# Varying a nanobody against a Devosia DUF6950 protein

The target, a DUF6950 family protein (possibly one domain of it) from an unclassified Devosia: MSDLVTQHLRRWATTDFIWGETDCLMVLADYVLDRLGVDGAAHLRGRYRDRESCVALTGLDKGHEPVVAACCEIAGLARTIAPIRGDIGVLRLRKLEFGGLCLGDRWAAKTLDGLMMFDRPEIVAAWAVRG

The starting nanobody: QVQLQESGGGLVQAGGSLRLSCAASGSTSSIIWMDWDRQAPGKQRELVATITREGRTNYADSVKGRFTISRDNAKNTVYLQMNSLKPEDTAVYYCNANALSSSRSAKEYWGQGTQVTVSS

Predicted complex (target, then binder):
Amino acid sequence: MSDLVTQHLRRWATTDFIWGETDCLMVLADYVLDRLGVDGAAHLRGRYRDRESCVALTGLDKGHEPVVAACCEIAGLARTIAPIRGDIGVLRLRKLEFGGLCLGDRWAAKTLDGLMMFDRPEIVAAWAVRG
Amino acid sequence: QVQLQESGGGLVQAGGSLRLSCAASGSTSSIIWMDWDRQAPGKQRELVATITREGRTNYADSVKGRFTISRDNAKNTVYLQMNSLKPEDTAVYYCNANALSSSRSAKEYWGQGTQVTVSS
């Protein structure tokens, strides 16, 4: 029997990346909704369908952290400097940022290129998803 | 496996231009983005420019407006057009590719580097 983190990772790996439905923000929001019953992205659902409309609505091109932080605040999630499996965050690799799910010492992100795994990425910010 | 081959470096006068190339071979369909880095003597390697598979670019502040990264998908080649070169651009320039492994981990590949020397 797989835990909720594993179930969501399988879904990320087997579904296309679709702006506004299964993108890096929405898949994290869906995971938090599934685990805690709160939707940090309710204000964004159905409001964008491509990169351009996402950027126009959220300012995502200026950084992932403010967008994810706003969603986490709505969901009531506390920041953490010691993320554990099941926590979420914003990762940086080079100049690129990704919304991510902590697996322990590794992290996973839903990207335009599918599911990506990161060994020891730079963590811009993280939030506890405990429940 | 991805192999990277840089070319196009050399000696140029300040104010001049160079175009670097990075040809990728092997499992090139797994590449998700490519970078140019540089390393001057006695300094840490620094990121110069990035291009993603969908064509989105980013630049270090020190090169914005002077350098342009681009790619030719048919040739699996990424370019760095360097204009208005300054002596402080003198460095070894490295091509870097980030590719997905079969386990879907991001894996870095580096070229051997090409020397750019800008004389005053």

The site centers on the target's strand residues Leu93, Leu96, Phe98 and Leu115 through Phe118. Around them lie charged residues, including Arg94, Lys95, Arg106, Asp113 and Asp119 in loops, and Arg51 and Asp61 in helices. Numbering is sequential along each chain, rather than by an antibody scheme, and every change is to the nanobody.

All structures and outcomes here are computed, not measured, so real binding may differ.

## A106V

A106V, in CDR3, gives a large predicted gain. Alanine meets the target through a backbone hydrogen bond with Met117; valine, in this model, instead rests against the target's Leu93. Its larger nonpolar side chain probably suits these hydrophobic strands. The variant becomes the working design.

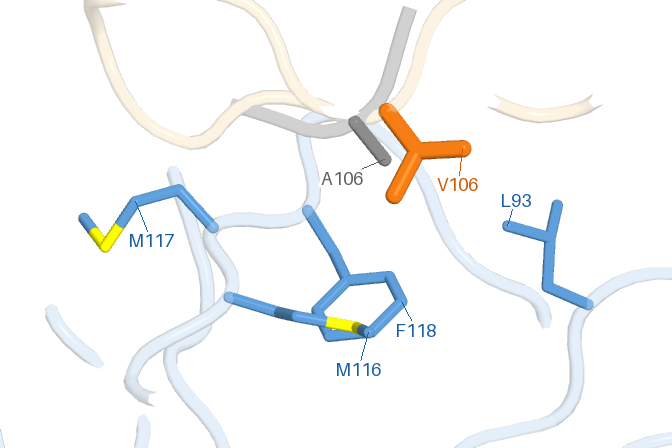
A106V beside target Leu93, Met116, Met117 and Phe118, with the old side chain gray, the new one orange and target residues blue. These views use one predicted model apiece and draw its polar contacts as dashes; the text counts only contacts that most of the models share.

## W33F + S105R

Predicted affinity is higher with W33F + S105R. In CDR1, phenylalanine keeps tryptophan's contacts with target Leu93, Arg94 and Leu96 but gives up Phe98. In CDR3, Arg105 forms a salt bridge with target Asp119, which serine only grazed, despite approaching the target's like-charged Arg106. The nanobody's Val106 trades Leu93 for Phe118. Either change could be responsible, and both are kept.

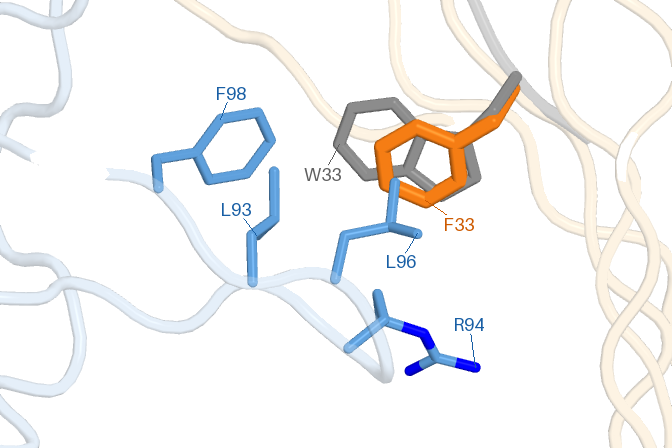
W33F with target Leu93, Arg94, Leu96 and Phe98.

## R105G

R105G causes a large predicted loss, and the nanobody can no longer be placed reliably. Glycine cannot bridge to target Asp119 and may also loosen CDR3.

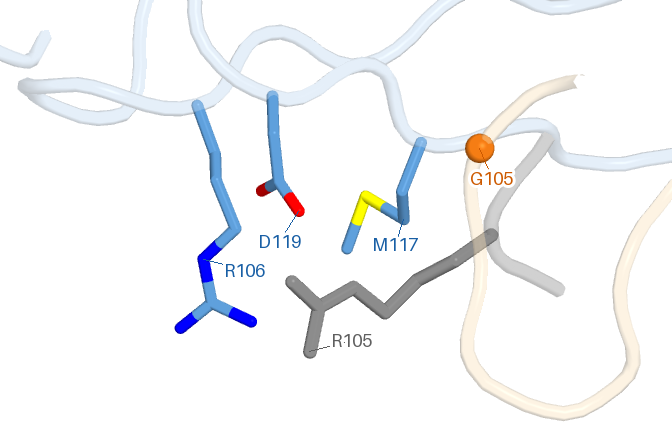
R105G with target Arg106, Met117 and Asp119.

## R104E

With R104E, predicted affinity is much lower, and no dependable complex emerges. CDR3's Arg104 hydrogen-bonds to the target backbone at Asp113 and Leu115. Glutamate cannot donate such bonds, and Asp113 may repel it.

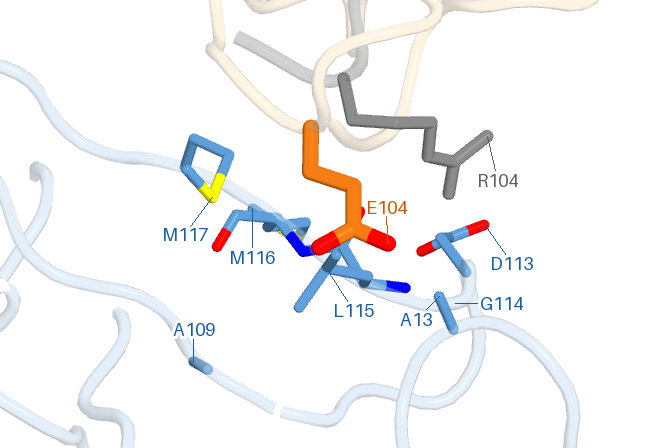
R104E laid onto the earlier pose, near target Asp113, Leu115 and Met117.

## N58K

N58K leaves predicted affinity about the same. Asn58 in CDR2 has no lasting contact in the working design, while the longer lysine lies along target Lys95 and Leu96. That extra contact brings no clear benefit, and the change is set aside.

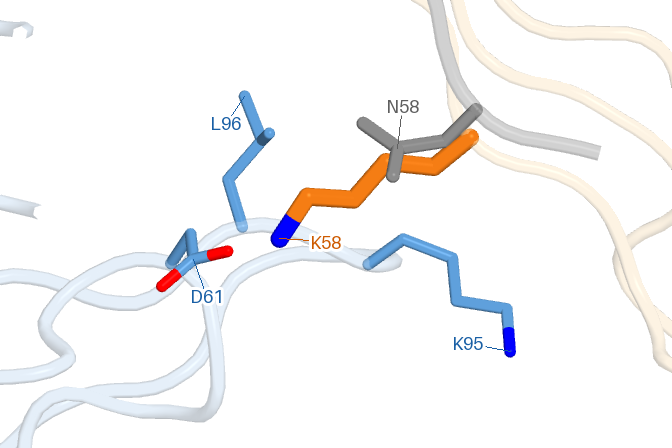
N58K with target Asp61, Lys95 and Leu96.

## D35T

D35T is also neutral in the prediction. CDR1's salt bridge with target Arg94 becomes a hydrogen bond, suggesting that a small polar group is enough here. The working design keeps aspartate.

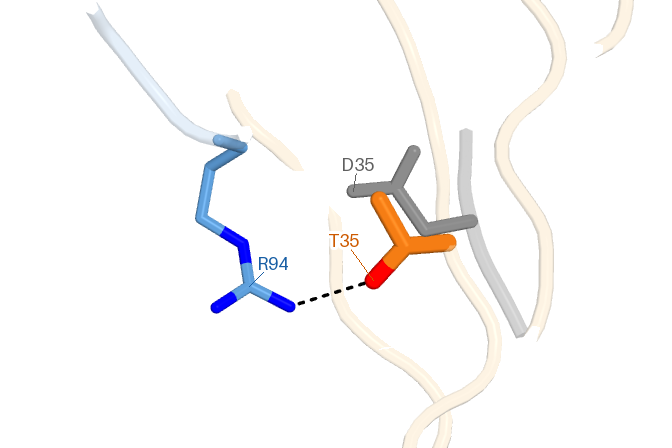
D35T with target Arg94.

## F33L + R53T + R56W + R104L

F33L + R53T + R56W + R104L lowers predicted affinity. Leu33 loses touch with target Arg94, and CDR2's Thr53 reduces a salt bridge with target Asp113 to a hydrogen bond. Trp56 removes a positive charge near the target's Arg51 and contacts Leu96. Leu104 touches target Leu115 but lacks arginine's side-chain hydrogen bonds. The weakened polar contacts may explain the loss, though no change is isolated.

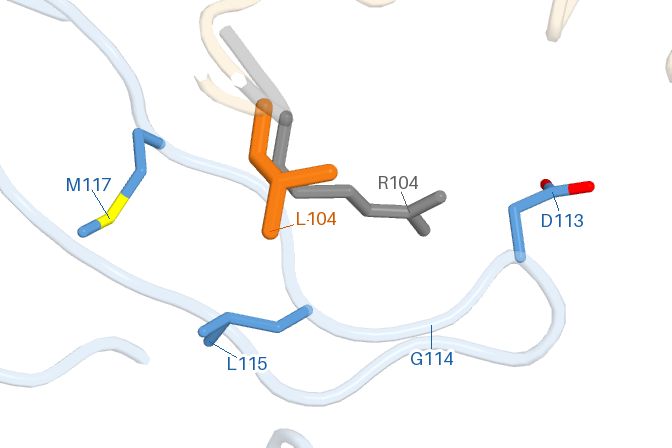
R104L with target Asp113, Gly114, Leu115 and Met117.

## D35T + R56E + N58K + N96Q

D35T + R56E + N58K + N96Q brings a predicted gain. In CDR2, Glu56 turns a like-charge encounter with target Arg51 into a salt bridge, and Lys58 hydrogen-bonds to the backbone of target Asp61 while touching Lys95 and Leu96.

Target Arg94 loses its salt bridges with the nanobody's Asp35 and Glu108. It now hydrogen-bonds with Thr35, with CDR3's Gln96 (asparagine hardly reached it) and, through its backbone, with Thr50. Since D35T and N58K were each neutral alone, the gain presumably comes from the other changes or the combination. This is the new working design.

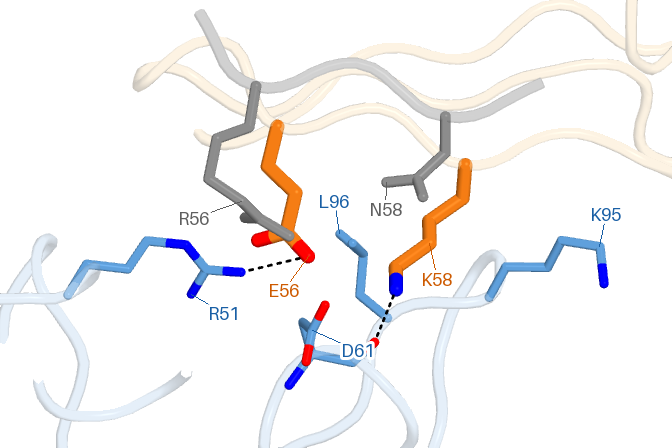
N58K and R56E with target Arg51, Asp61, Lys95 and Leu96.

## F33S + T52N + R104M + R105S

Predicted affinity falls sharply with F33S + T52N + R104M + R105S, leaving the binding mode uncertain. The changes remove the ring beside target Leu93, alter a CDR2 contact with target Leu96, and take away the arginines that engage the target's Asp113 backbone and Asp119. Any of these could contribute.

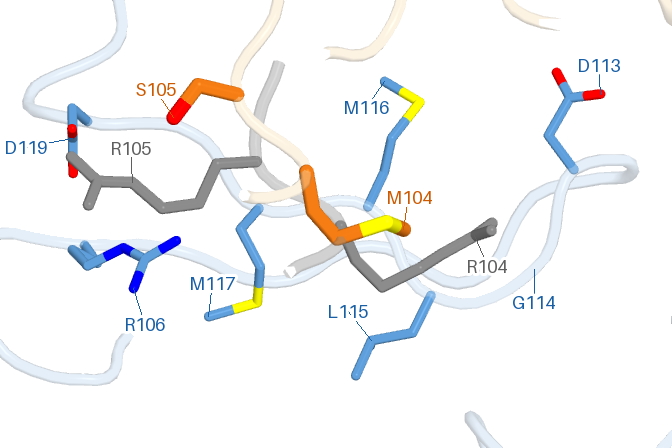
R104M and R105S near target Arg106, Asp113, Leu115, Met117 and Asp119.

## E56Q

E56Q makes little difference to predicted affinity, although glutamine only brushes target Arg51. The salt bridge therefore seems dispensable; any benefit of R56E may have come from removing repulsion. Glu56 stays.

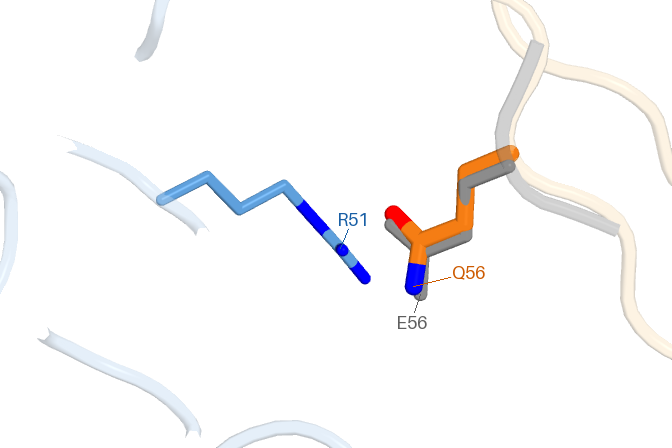
E56Q with target Arg51.

## T35Y + E56S

T35Y + E56S gives a predicted loss. Tyr35 still touches target Arg94 but makes no hydrogen bond, and Ser56 falls short of target Arg51. The nanobody's Thr50 and Lys58 also lose their bonds to the target backbone. Given the neutral E56Q, tyrosine's bulk is the likelier cause, though serine may contribute.

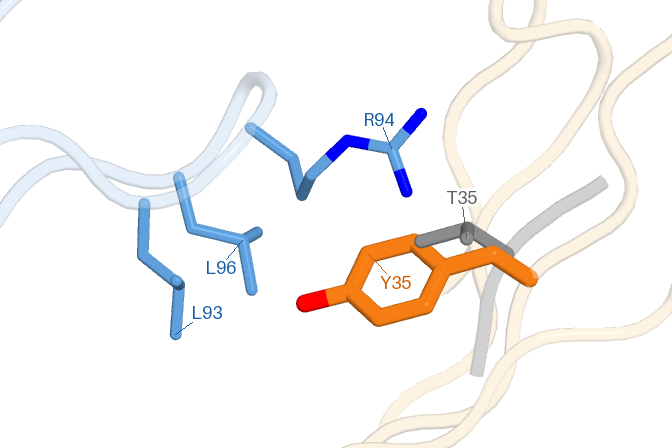
T35Y with target Leu93, Arg94 and Leu96.

## I32F + N98L + L100F + R105S

Predicted affinity is far lower with I32F + N98L + L100F + R105S. In CDR1, Phe32 keeps target Met116 but exchanges Asp113 for Leu96. In CDR3, Leu98 gains contact with target Leu93 and Arg94, Phe100 adds Asp113 to Met116, and Ser105 loses the bridge to Asp119. Meanwhile, the nanobody's Phe33, Thr35 and Leu47 lose packing contacts. Crowding and the missing bridge are both plausible causes.

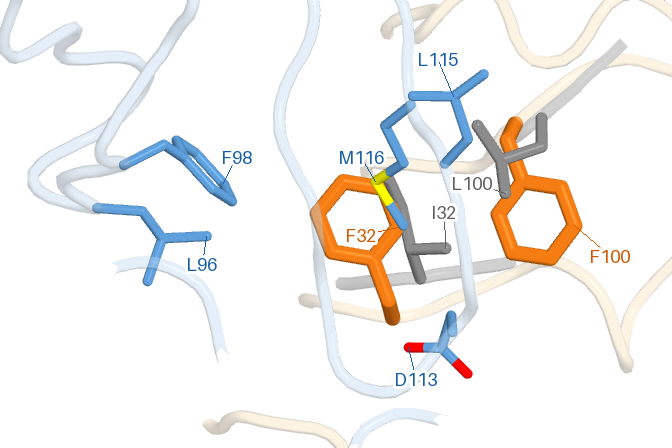
I32F and L100F with target Leu96, Phe98, Asp113, Leu115 and Met116.

## V106N

V106N produces a large predicted loss. In the working design, Val106 sits against target Met116 and Phe118 and makes a backbone hydrogen bond with Met117. Asparagine retains the Met116 contact and the bond but loses Phe118. Together with A106V, this suggests the spot favors a nonpolar side chain larger than alanine.

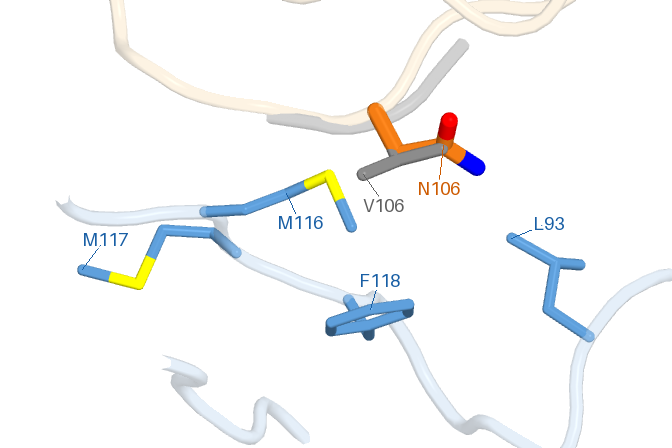
V106N with target Leu93, Met116, Met117 and Phe118.

## T50V + R104F

T50V + R104F lowers predicted affinity. CDR2's Val50 still touches target Leu96 but has no hydroxyl to bond with the Arg94 backbone. Phe104 leans on target Leu115 and keeps the main-chain bond to Met117, but loses arginine's bonds to Asp113 and Leu115. Nonpolar contact apparently does not replace these hydrogen bonds, though the cost cannot be assigned to either change.

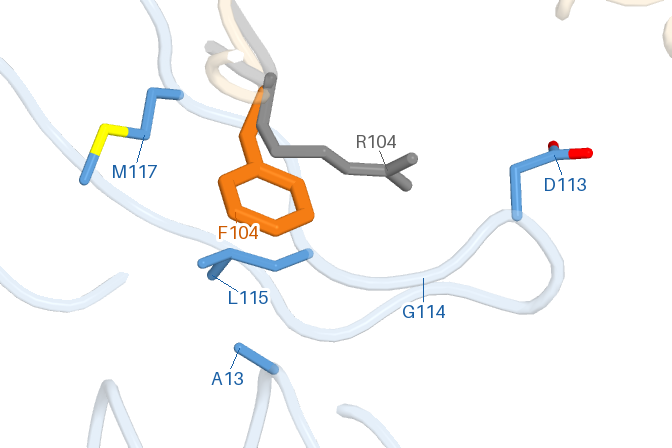
R104F near target Asp113, Gly114, Leu115 and Met117.

## T50R + E54L + K58N + Q96R

With T50R + E54L + K58N + Q96R, predicted affinity drops steeply and no trustworthy placement is found. Arginines replace hydrogen-bond partners of the target's Arg94, which may repel them. Asn58 probably cannot reach target Asp61, and CDR2's Leu54 removes a negative charge beside target Leu112 and Asp113. Their separate effects are unknown.

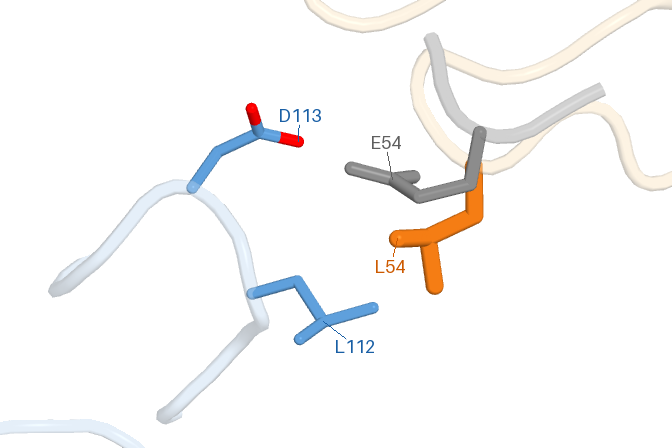
E54L laid onto the earlier pose, beside target Leu112 and Asp113.

## T35D + E54F + Q96E + L100V

T35D + E54F + Q96E + L100V results in a large predicted loss. Yet Asp35 and Glu96 both form salt bridges with target Arg94, and Phe54 keeps the contact with target Leu112 without a like charge near Asp113. On the other side, the shorter Val100 loses target Met116, and Thr50 loses its bond to the Arg94 backbone. Those losses, or acids crowded together, may matter, but the contacts do not clearly explain the size of the drop.

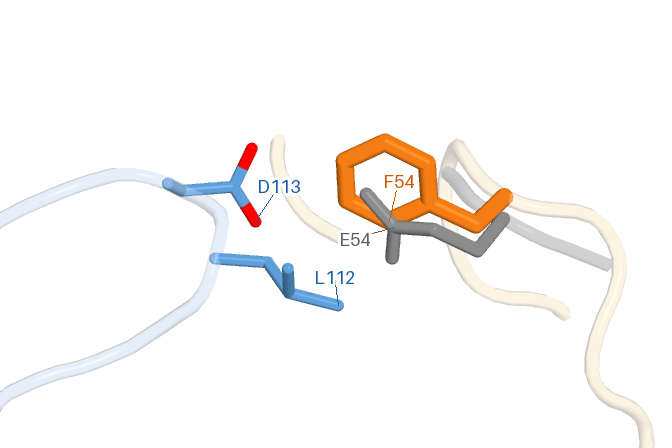
E54F with target Leu112 and Asp113.

## R105G

R105G, now made in the current working design, lowers predicted affinity, though less than before. The bridge to target Asp119 disappears, and the nanobody's neighboring Val106 loses its hold on target Met117 and Phe118. Arginine may thus help seat the loop as well as supply a charge.

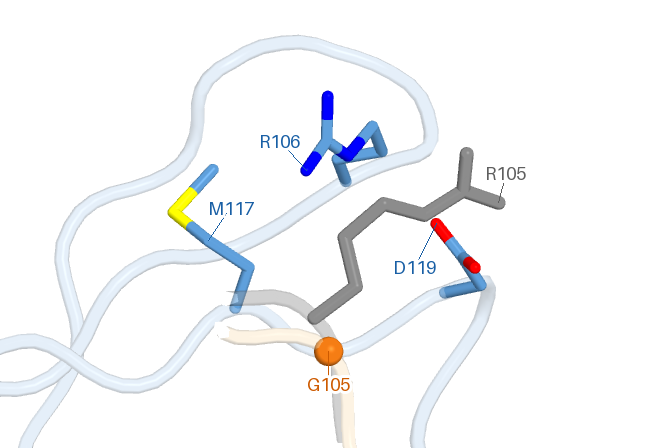
R105G with target Arg106, Met117 and Asp119.

## What the predictions favor

The best design carries W33F + D35T + R56E + N58K + N96Q + S105R + A106V. Its predicted affinity is far higher than the start's, and its interface is modelled with confidence.

Its sequence: QVQLQESGGGLVQAGGSLRLSCAASGSTSSIIFMTWDRQAPGKQRELVATITREGETKYADSVKGRFTISRDNAKNTVYLQMNSLKPEDTAVYYCQANALSSSRRVKEYWGQGTQVTVSS

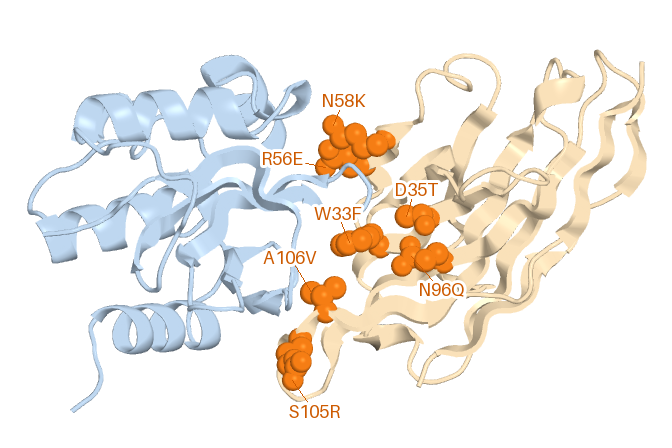
The final complex, with the target pale blue, the nanobody pale orange and side chains that differ from the start as orange spheres.

The clearest preferences are in CDR3, each supported by a single change. The predictions favor Arg104 to donate hydrogen bonds to the target backbone at Asp113 and Leu115, Arg105 to pair with target Asp119, and a compact hydrophobic residue, Val106, against target Met116 and Phe118.

The remaining evidence comes mostly from combined changes. It favors the nanobody's Phe33 against target Leu93 and Leu96, and its Ile32 and Leu100 against target Met116. Around target Arg94, modest polar side chains such as Thr35, Thr50 and Gln96 work alongside the framework's Asp37. Facing target Arg51, position 56 accepts glutamate or glutamine equally.

The predictions argue against an acid at 104, glycine at 105 and asparagine at 106. More tentatively, they discourage bulky or positive side chains crowded around target Arg94, and giving up hydrogen bonds to the target backbone for extra hydrophobic contact.